Client: Which surface does this minibinder cover on its target, a DUF6894 domain-containing protein from Methylobacterium?

The target sequence is MGARRYRFHCTDGRDAVFDLSGRLVQRERDLRGFAEQAARALMRGGDAHDAWVGWAVDVYDPLGRRRMTLPFADVPREGR

The starting binder is DEIELEDGVFVPTRIKLIEDGKRYYLGAGVRKSDKKVHLYAVKISDDKPEVEKLSEDEKKEIKKALSDDQKEEILDKLGRMDSDFPELADYILQ

A model of the two together, with the target as the first chain:
Amino acid sequence: MGARRYRFHCTDGRDAVFDLSGRLVQRERDLRGFAEQAARALMRGGDAHDAWVGWAVDVYDPLGRRRMTLPFADVPREGR
Amino acid sequence: DEIELEDGVFVPTRIKLIEDGKRYYLGAGVRKSDKKVHLYAVKISDDKPEVEKLSEDEKKEIKKALSDDQKEEILDKLGRMDSDFPELADYILQ
Repeated sequence: MGARRYRFHCTDGRDAVFDLSGRLVQRERDLRGFAEQAARALMRGGDAHDAWVGWAVDVYDPLGRRRMTLPFADVPREGR
Repeated sequence: DEIELEDGVFVPTRIKLIEDGKRYYLGAGVRKSDKKVHLYAVKISDDKPEVEKLSEDEKKEIKKALSDDQKEEILDKLGRMDSDFPELADYILQ
């Protein structure tokens, strides 16, 4: 019913960027949009674009269960 | 790069942490007083690391999110410190 705090951790299984703050999300159907935003933020502000091969956003609910995984390759780029 | 703490030595990992737009590295080390693996947030700004404590909730979230490969890399780095901790995998997994 109310918003839940989800965490959007990015990883390729070896390297990672973990989301300590999390985000309040009203509905689970909105999770993909926030996951895409997290991926874009890293790809925009990080190293060369080819460094993201194998990376994905793992979305965790407040109980620590993984609810979805979004590969960076499936994220539409800005301006498309 | 080993960093000396009051209660032990730790190594930073390649894993990054983001909190409110601030970036840190996840660090791990063995605490002298209890010989257990502990997790820290490490801020490296000019080759001089600053270590900040992680809350118990933050530690729990990190432990749940670590992959087996990431845990193995942490244990491997800690093992190179010539440690007497055969239970390292158990502590990281908890």

Consultant: It covers an exposed strand edge, target Ala16 to Asp19, with the flanking loops and part of the adjoining sheet. The binder's third strand pairs with that edge, and its first helix lies over target Phe18 and Leu20. Every structure and change in binding here is a prediction, not a measurement.

Client: What does Ser67Asp do, in the loop between the binder's helices?

Consultant: It scores far below the starting design, which remains the parent. Ser67 hydrogen-bonds to the backbone of target Gly13, whereas the mutant has no reliable placement. A negative charge may be unwelcome beside that loop, which carries Asp15.

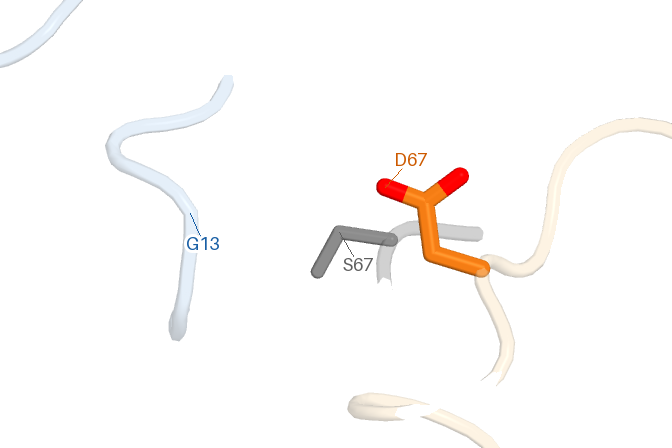
Ser67Asp near target Gly13, with the old side chain gray, the new one orange and target residues blue. Each close-up shows one of several predicted models, with close polar atoms joined by dashes; the text follows the consensus of the predictions, so the two can differ.

Client: And Ile15Gln/Glu19Ile, at either end of the pairing strand?

Consultant: This mutant scores above the parent and replaces it. Ile15 rested against target Ala16 and Phe18; Gln15 hydrogen-bonds to the backbone of target Arg14 and Ala16 while touching Asp15 and Phe18. Ile19 keeps the glutamate's contact with target Leu20, plausibly a better hydrophobic match. Either swap could be responsible, and the gain comes despite lost contacts, including binder Ser67's hydrogen bond.

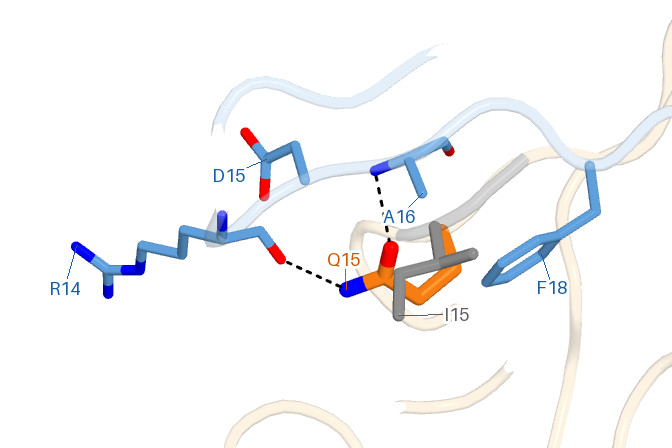
Ile15Gln with target Arg14, Asp15, Ala16 and Phe18.

Client: How about Arg14Asn/Lys16Glu?

Consultant: It is predicted to be severely damaging, with no dependable binding arrangement. In the parent, binder Arg14 forms a salt bridge with target Asp15, though it also sits near target Arg14. Lys16 pairs its backbone with target Ala16 and Phe18 and leans on Val17. Losing both positive charges may matter, but the swaps cannot be separated.

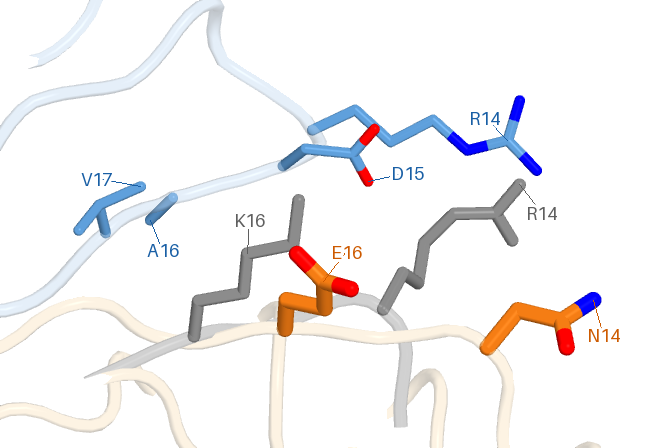
Arg14Asn/Lys16Glu laid onto the parent's pose, with target Arg14, Asp15, Ala16 and Val17.

Client: What if the strand carries Lys16Leu/Leu17Phe?

Consultant: That scores far below the parent, and the complex becomes uncertain. Leu17 nestles against target Phe18 and Leu20, where an aromatic ring might crowd it, but the missing lysine could equally be the cause.

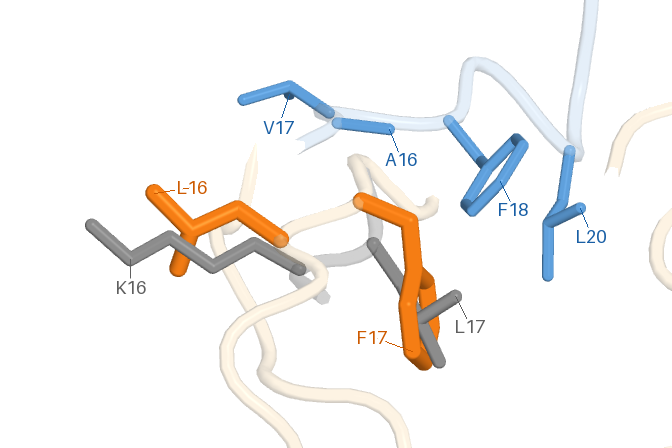
Lys16Leu/Leu17Phe beside target Ala16, Val17, Phe18 and Leu20.

Client: And Lys16Phe/Glu73Gln, which also alters the second helix?

Consultant: The pair is predicted to be very damaging, leaving no trustworthy docking. Besides replacing the lysine, it removes the charge behind binder Glu73's salt bridge with target Arg14. Either change may contribute.

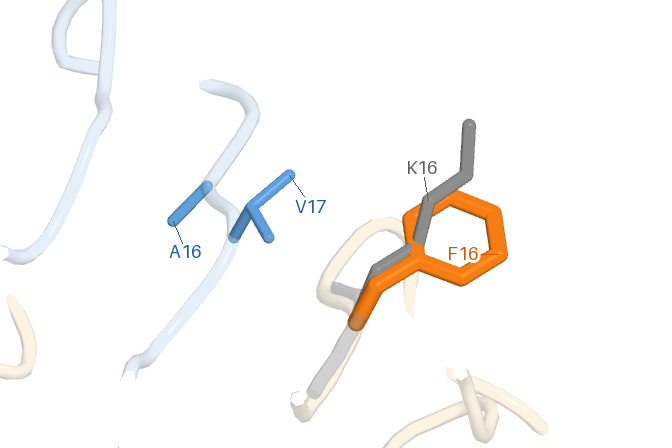
Lys16Phe near target Ala16 and Val17.

Client: What about Leu66Met, just after the first helix?

Consultant: It is predicted to be tolerated, without displacing the parent. Leucine sits against target Phe18, while methionine only grazes it, so that contact seems dispensable. Binder Gln70 also shifts its hydrogen bond from the backbone of target Arg14 to Thr11.

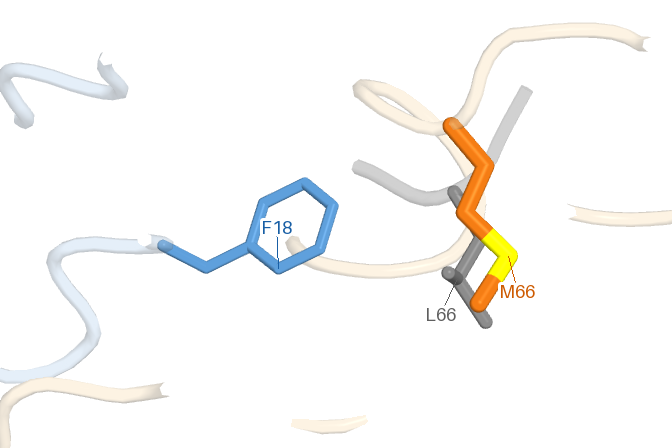
Leu66Met beside target Phe18.

Client: How does Lys16Thr/Leu66Tyr fare?

Consultant: It scores far below the parent and finds no convincing position on the target. Threonine generally suits strands, but lacks lysine's reach and charge. Tyrosine may also be too bulky beside target Phe18; neither effect is isolated.

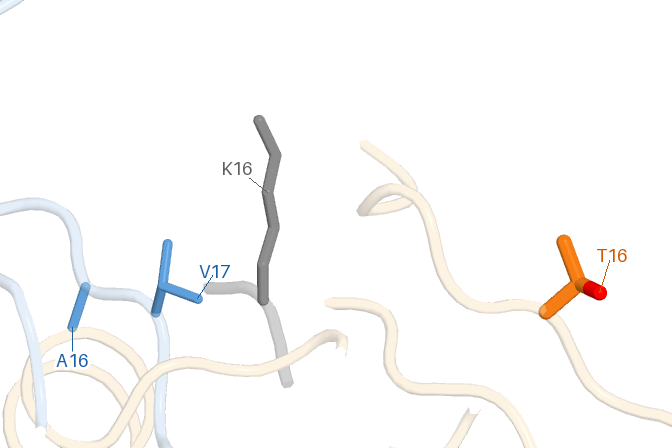
Lys16Thr laid onto the parent's pose, with target Ala16 and Val17.

Client: What happens with Gln70Gly in the second helix?

Consultant: It scores about level with the parent, which stays. The glutamine's hydrogen bond to the backbone of target Arg14 disappears, and glycine hardly reaches that residue. Binder Asp69 now lies against it, perhaps compensating.

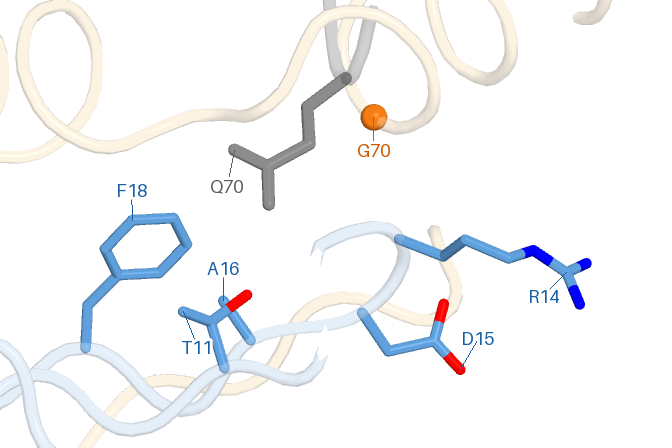
Gln70Gly with target Thr11, Arg14, Asp15, Ala16 and Phe18.

Client: And Ile18Leu, within the pairing strand?

Consultant: This swap is predicted to be advantageous and joins the parent. Both residues make backbone hydrogen bonds with target Phe18 and Leu20, and leucine actually gives up the contact with Val17. Its different branching may fit more comfortably, but the contacts do not explain the gain.

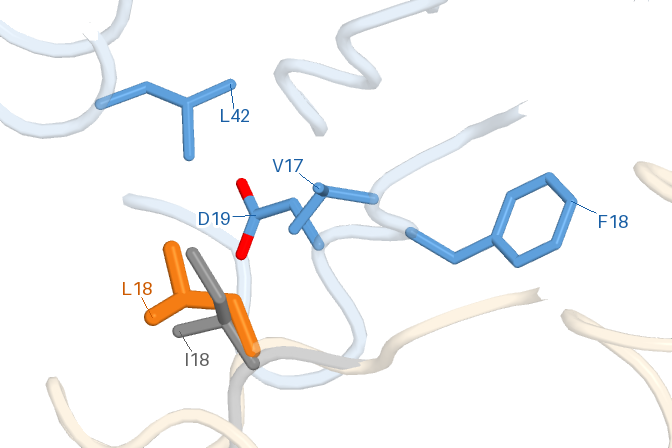
Ile18Leu among target Val17, Phe18, Asp19 and Leu42.

Client: What about Arg14Ile/Lys16Tyr?

Consultant: The mutant scores far below the new parent, with its placement unresolved. Isoleucine cannot form the salt bridge to target Asp15, and tyrosine puts an uncharged ring where lysine met Val17. The individual costs are unknown.

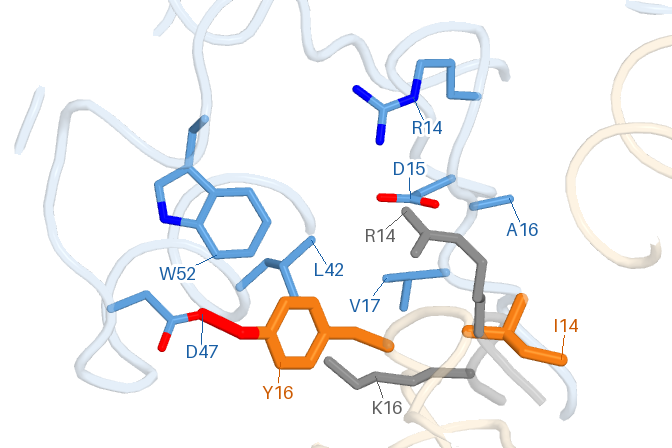
Arg14Ile/Lys16Tyr with target residues including Arg14, Asp15, Ala16 and Val17.

Client: How does Glu58Gln do in the first helix?

Consultant: It is predicted to be tolerated, and the parent is unchanged. Glutamine rests on target Leu20 just as glutamate does, suggesting that the charge is unnecessary.

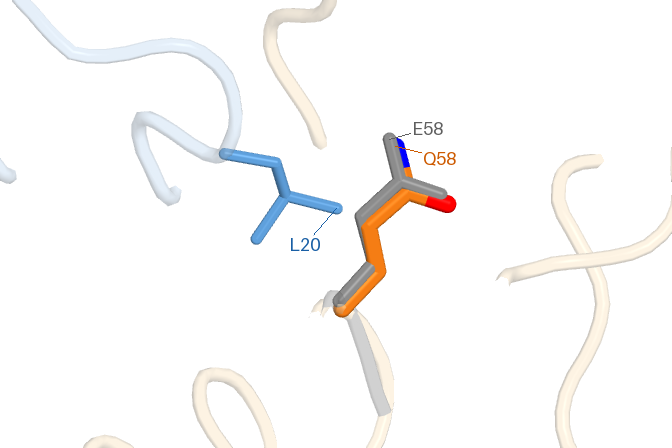
Glu58Gln beside target Leu20.

Client: And Val9Lys, on the second strand?

Consultant: It scores much the same as the parent and is not kept. Neither side chain consistently touches the target, which probably explains the indifference.

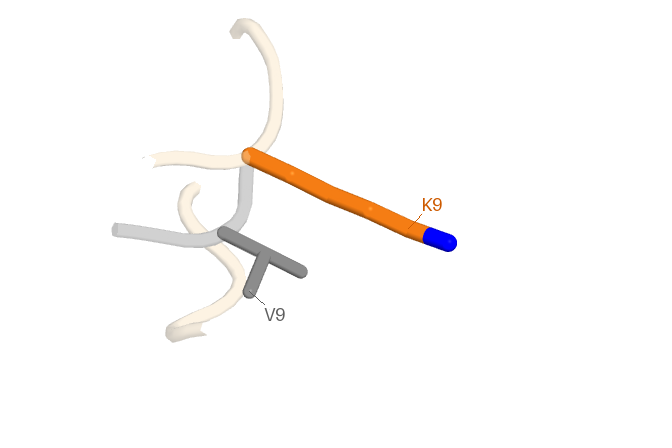
Val9Lys, with no target residue close enough to be drawn.

Client: What does Lys16Ala/Leu18Phe do?

Consultant: It is predicted to be highly damaging, and no reliable complex emerges. Both positions supply backbone hydrogen bonds to the target strand. Shrinking one side chain or enlarging the other could upset that pairing.

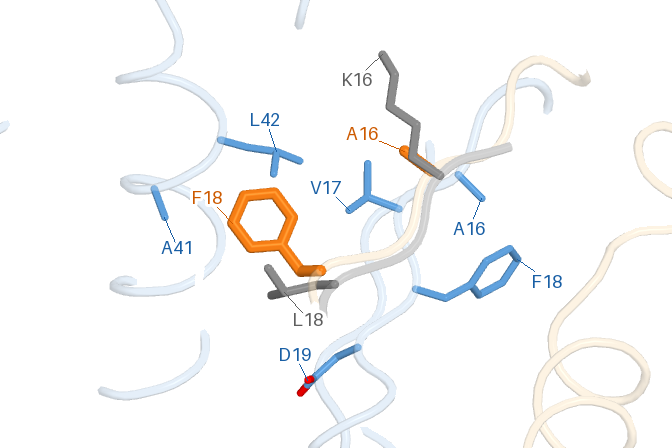
Lys16Ala/Leu18Phe with target residues including Val17, Phe18 and Leu42.

Client: And Lys16Ala alone?

Consultant: On its own it also scores far below the parent. Alanine keeps the backbone bonds to target Ala16 and Phe18 and the contact with Val17, though binder Arg23 loses touch with target Leu42. Those contacts hardly explain so large a drop. Since every mutant lacking Lys16 fares badly, I infer that its long, positive side chain matters, and its loss could account for those double mutants too.

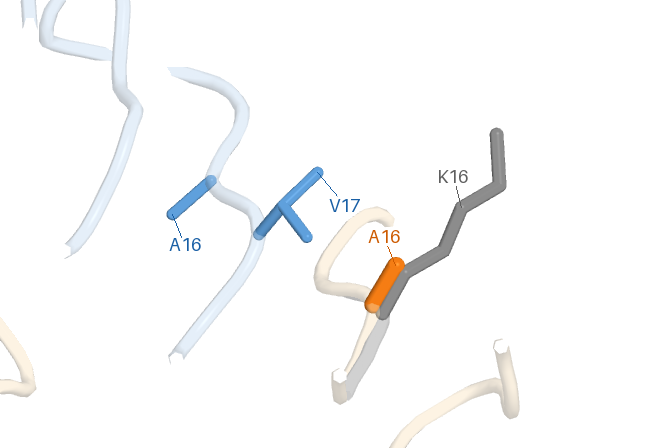
Lys16Ala near target Ala16 and Val17.

Client: What about Glu58Ile?

Consultant: That swap is predicted to be strongly damaging. Isoleucine still meets target Leu20, but other contacts rearrange. Binder Lys64, Ala65 and Ser67 gain contacts, while Arg23 leaves target Leu42 and Gln70 loses its backbone bond to target Arg14. With glutamine tolerated, this helix position may prefer a flexible polar side chain to a branched hydrophobic one.

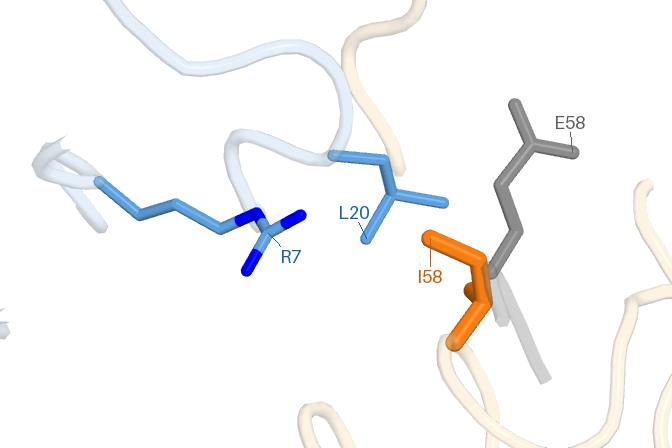
Glu58Ile with target Arg7 and Leu20.

Client: How does Leu17Val/Leu66Ala fare?

Consultant: It scores above the parent, and both swaps are kept. Val17 retains target Leu20 but lets go of Phe18, which Ala66 still touches. Binder Leu54 now reaches target Leu20, Ile62 reaches Phe18 and Ala65 reaches His9, though Gln70 loses its backbone bond to target Arg14. Smaller side chains may let the helix settle closer, but neither swap can take sole credit.

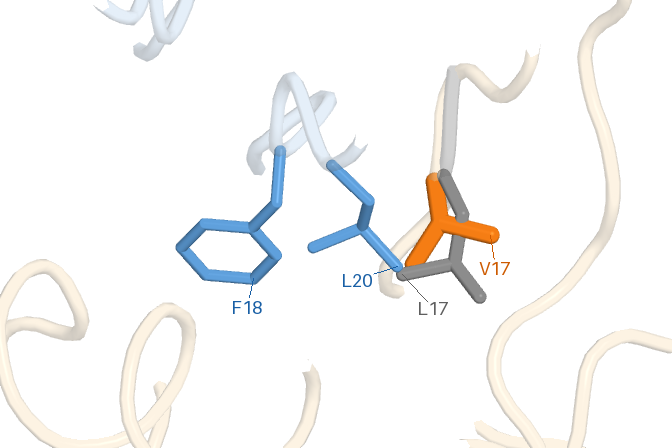
Leu17Val beside target Phe18 and Leu20.

Client: Which design comes out best overall?

Consultant: The one carrying Ile15Gln/Leu17Val/Ile18Leu/Glu19Ile/Leu66Ala. It scores far above the start, with a confidently predicted interface.

Its sequence is DEIELEDGVFVPTRQKVLIDGKRYYLGAGVRKSDKKVHLYAVKISDDKPEVEKLSEDEKKEIKKAASDDQKEEILDKLGRMDSDFPELADYILQ

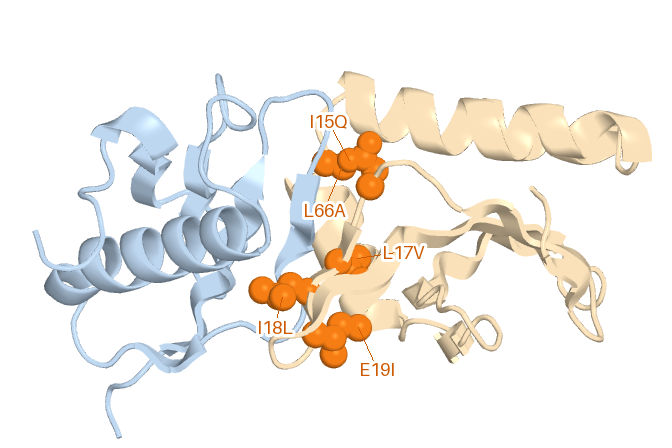
The whole final complex, with the target pale blue, the binder pale orange and side chains that differ from the start as orange spheres.

Client: So what does this target want from a binder?

Consultant: The predictions favor a strand whose backbone pairs with target Ala16, Phe18 and Leu20, with lysine at binder position 16 and leucine at 18. They favor modest hydrophobic side chains around target Phe18 and Leu20, supplied by binder Val17, Ile19, Leu54, Ile62, Ala65 and Ala66. Polar partners line the rim: binder Gln15 bonds to the target's backbone, while binder Arg14 and Glu61 form salt bridges with target Asp15 and Arg7, respectively. Not all of these are tested individually.

Binder positions 9 and 70 appear permissive, and 58 accepts glutamate or glutamine. The predictions argue against replacing Lys16, or putting aspartate at 67 or isoleucine at 58. Aromatic rings at 17, 18 and 66 remain unresolved, because each appears only alongside the loss of Lys16.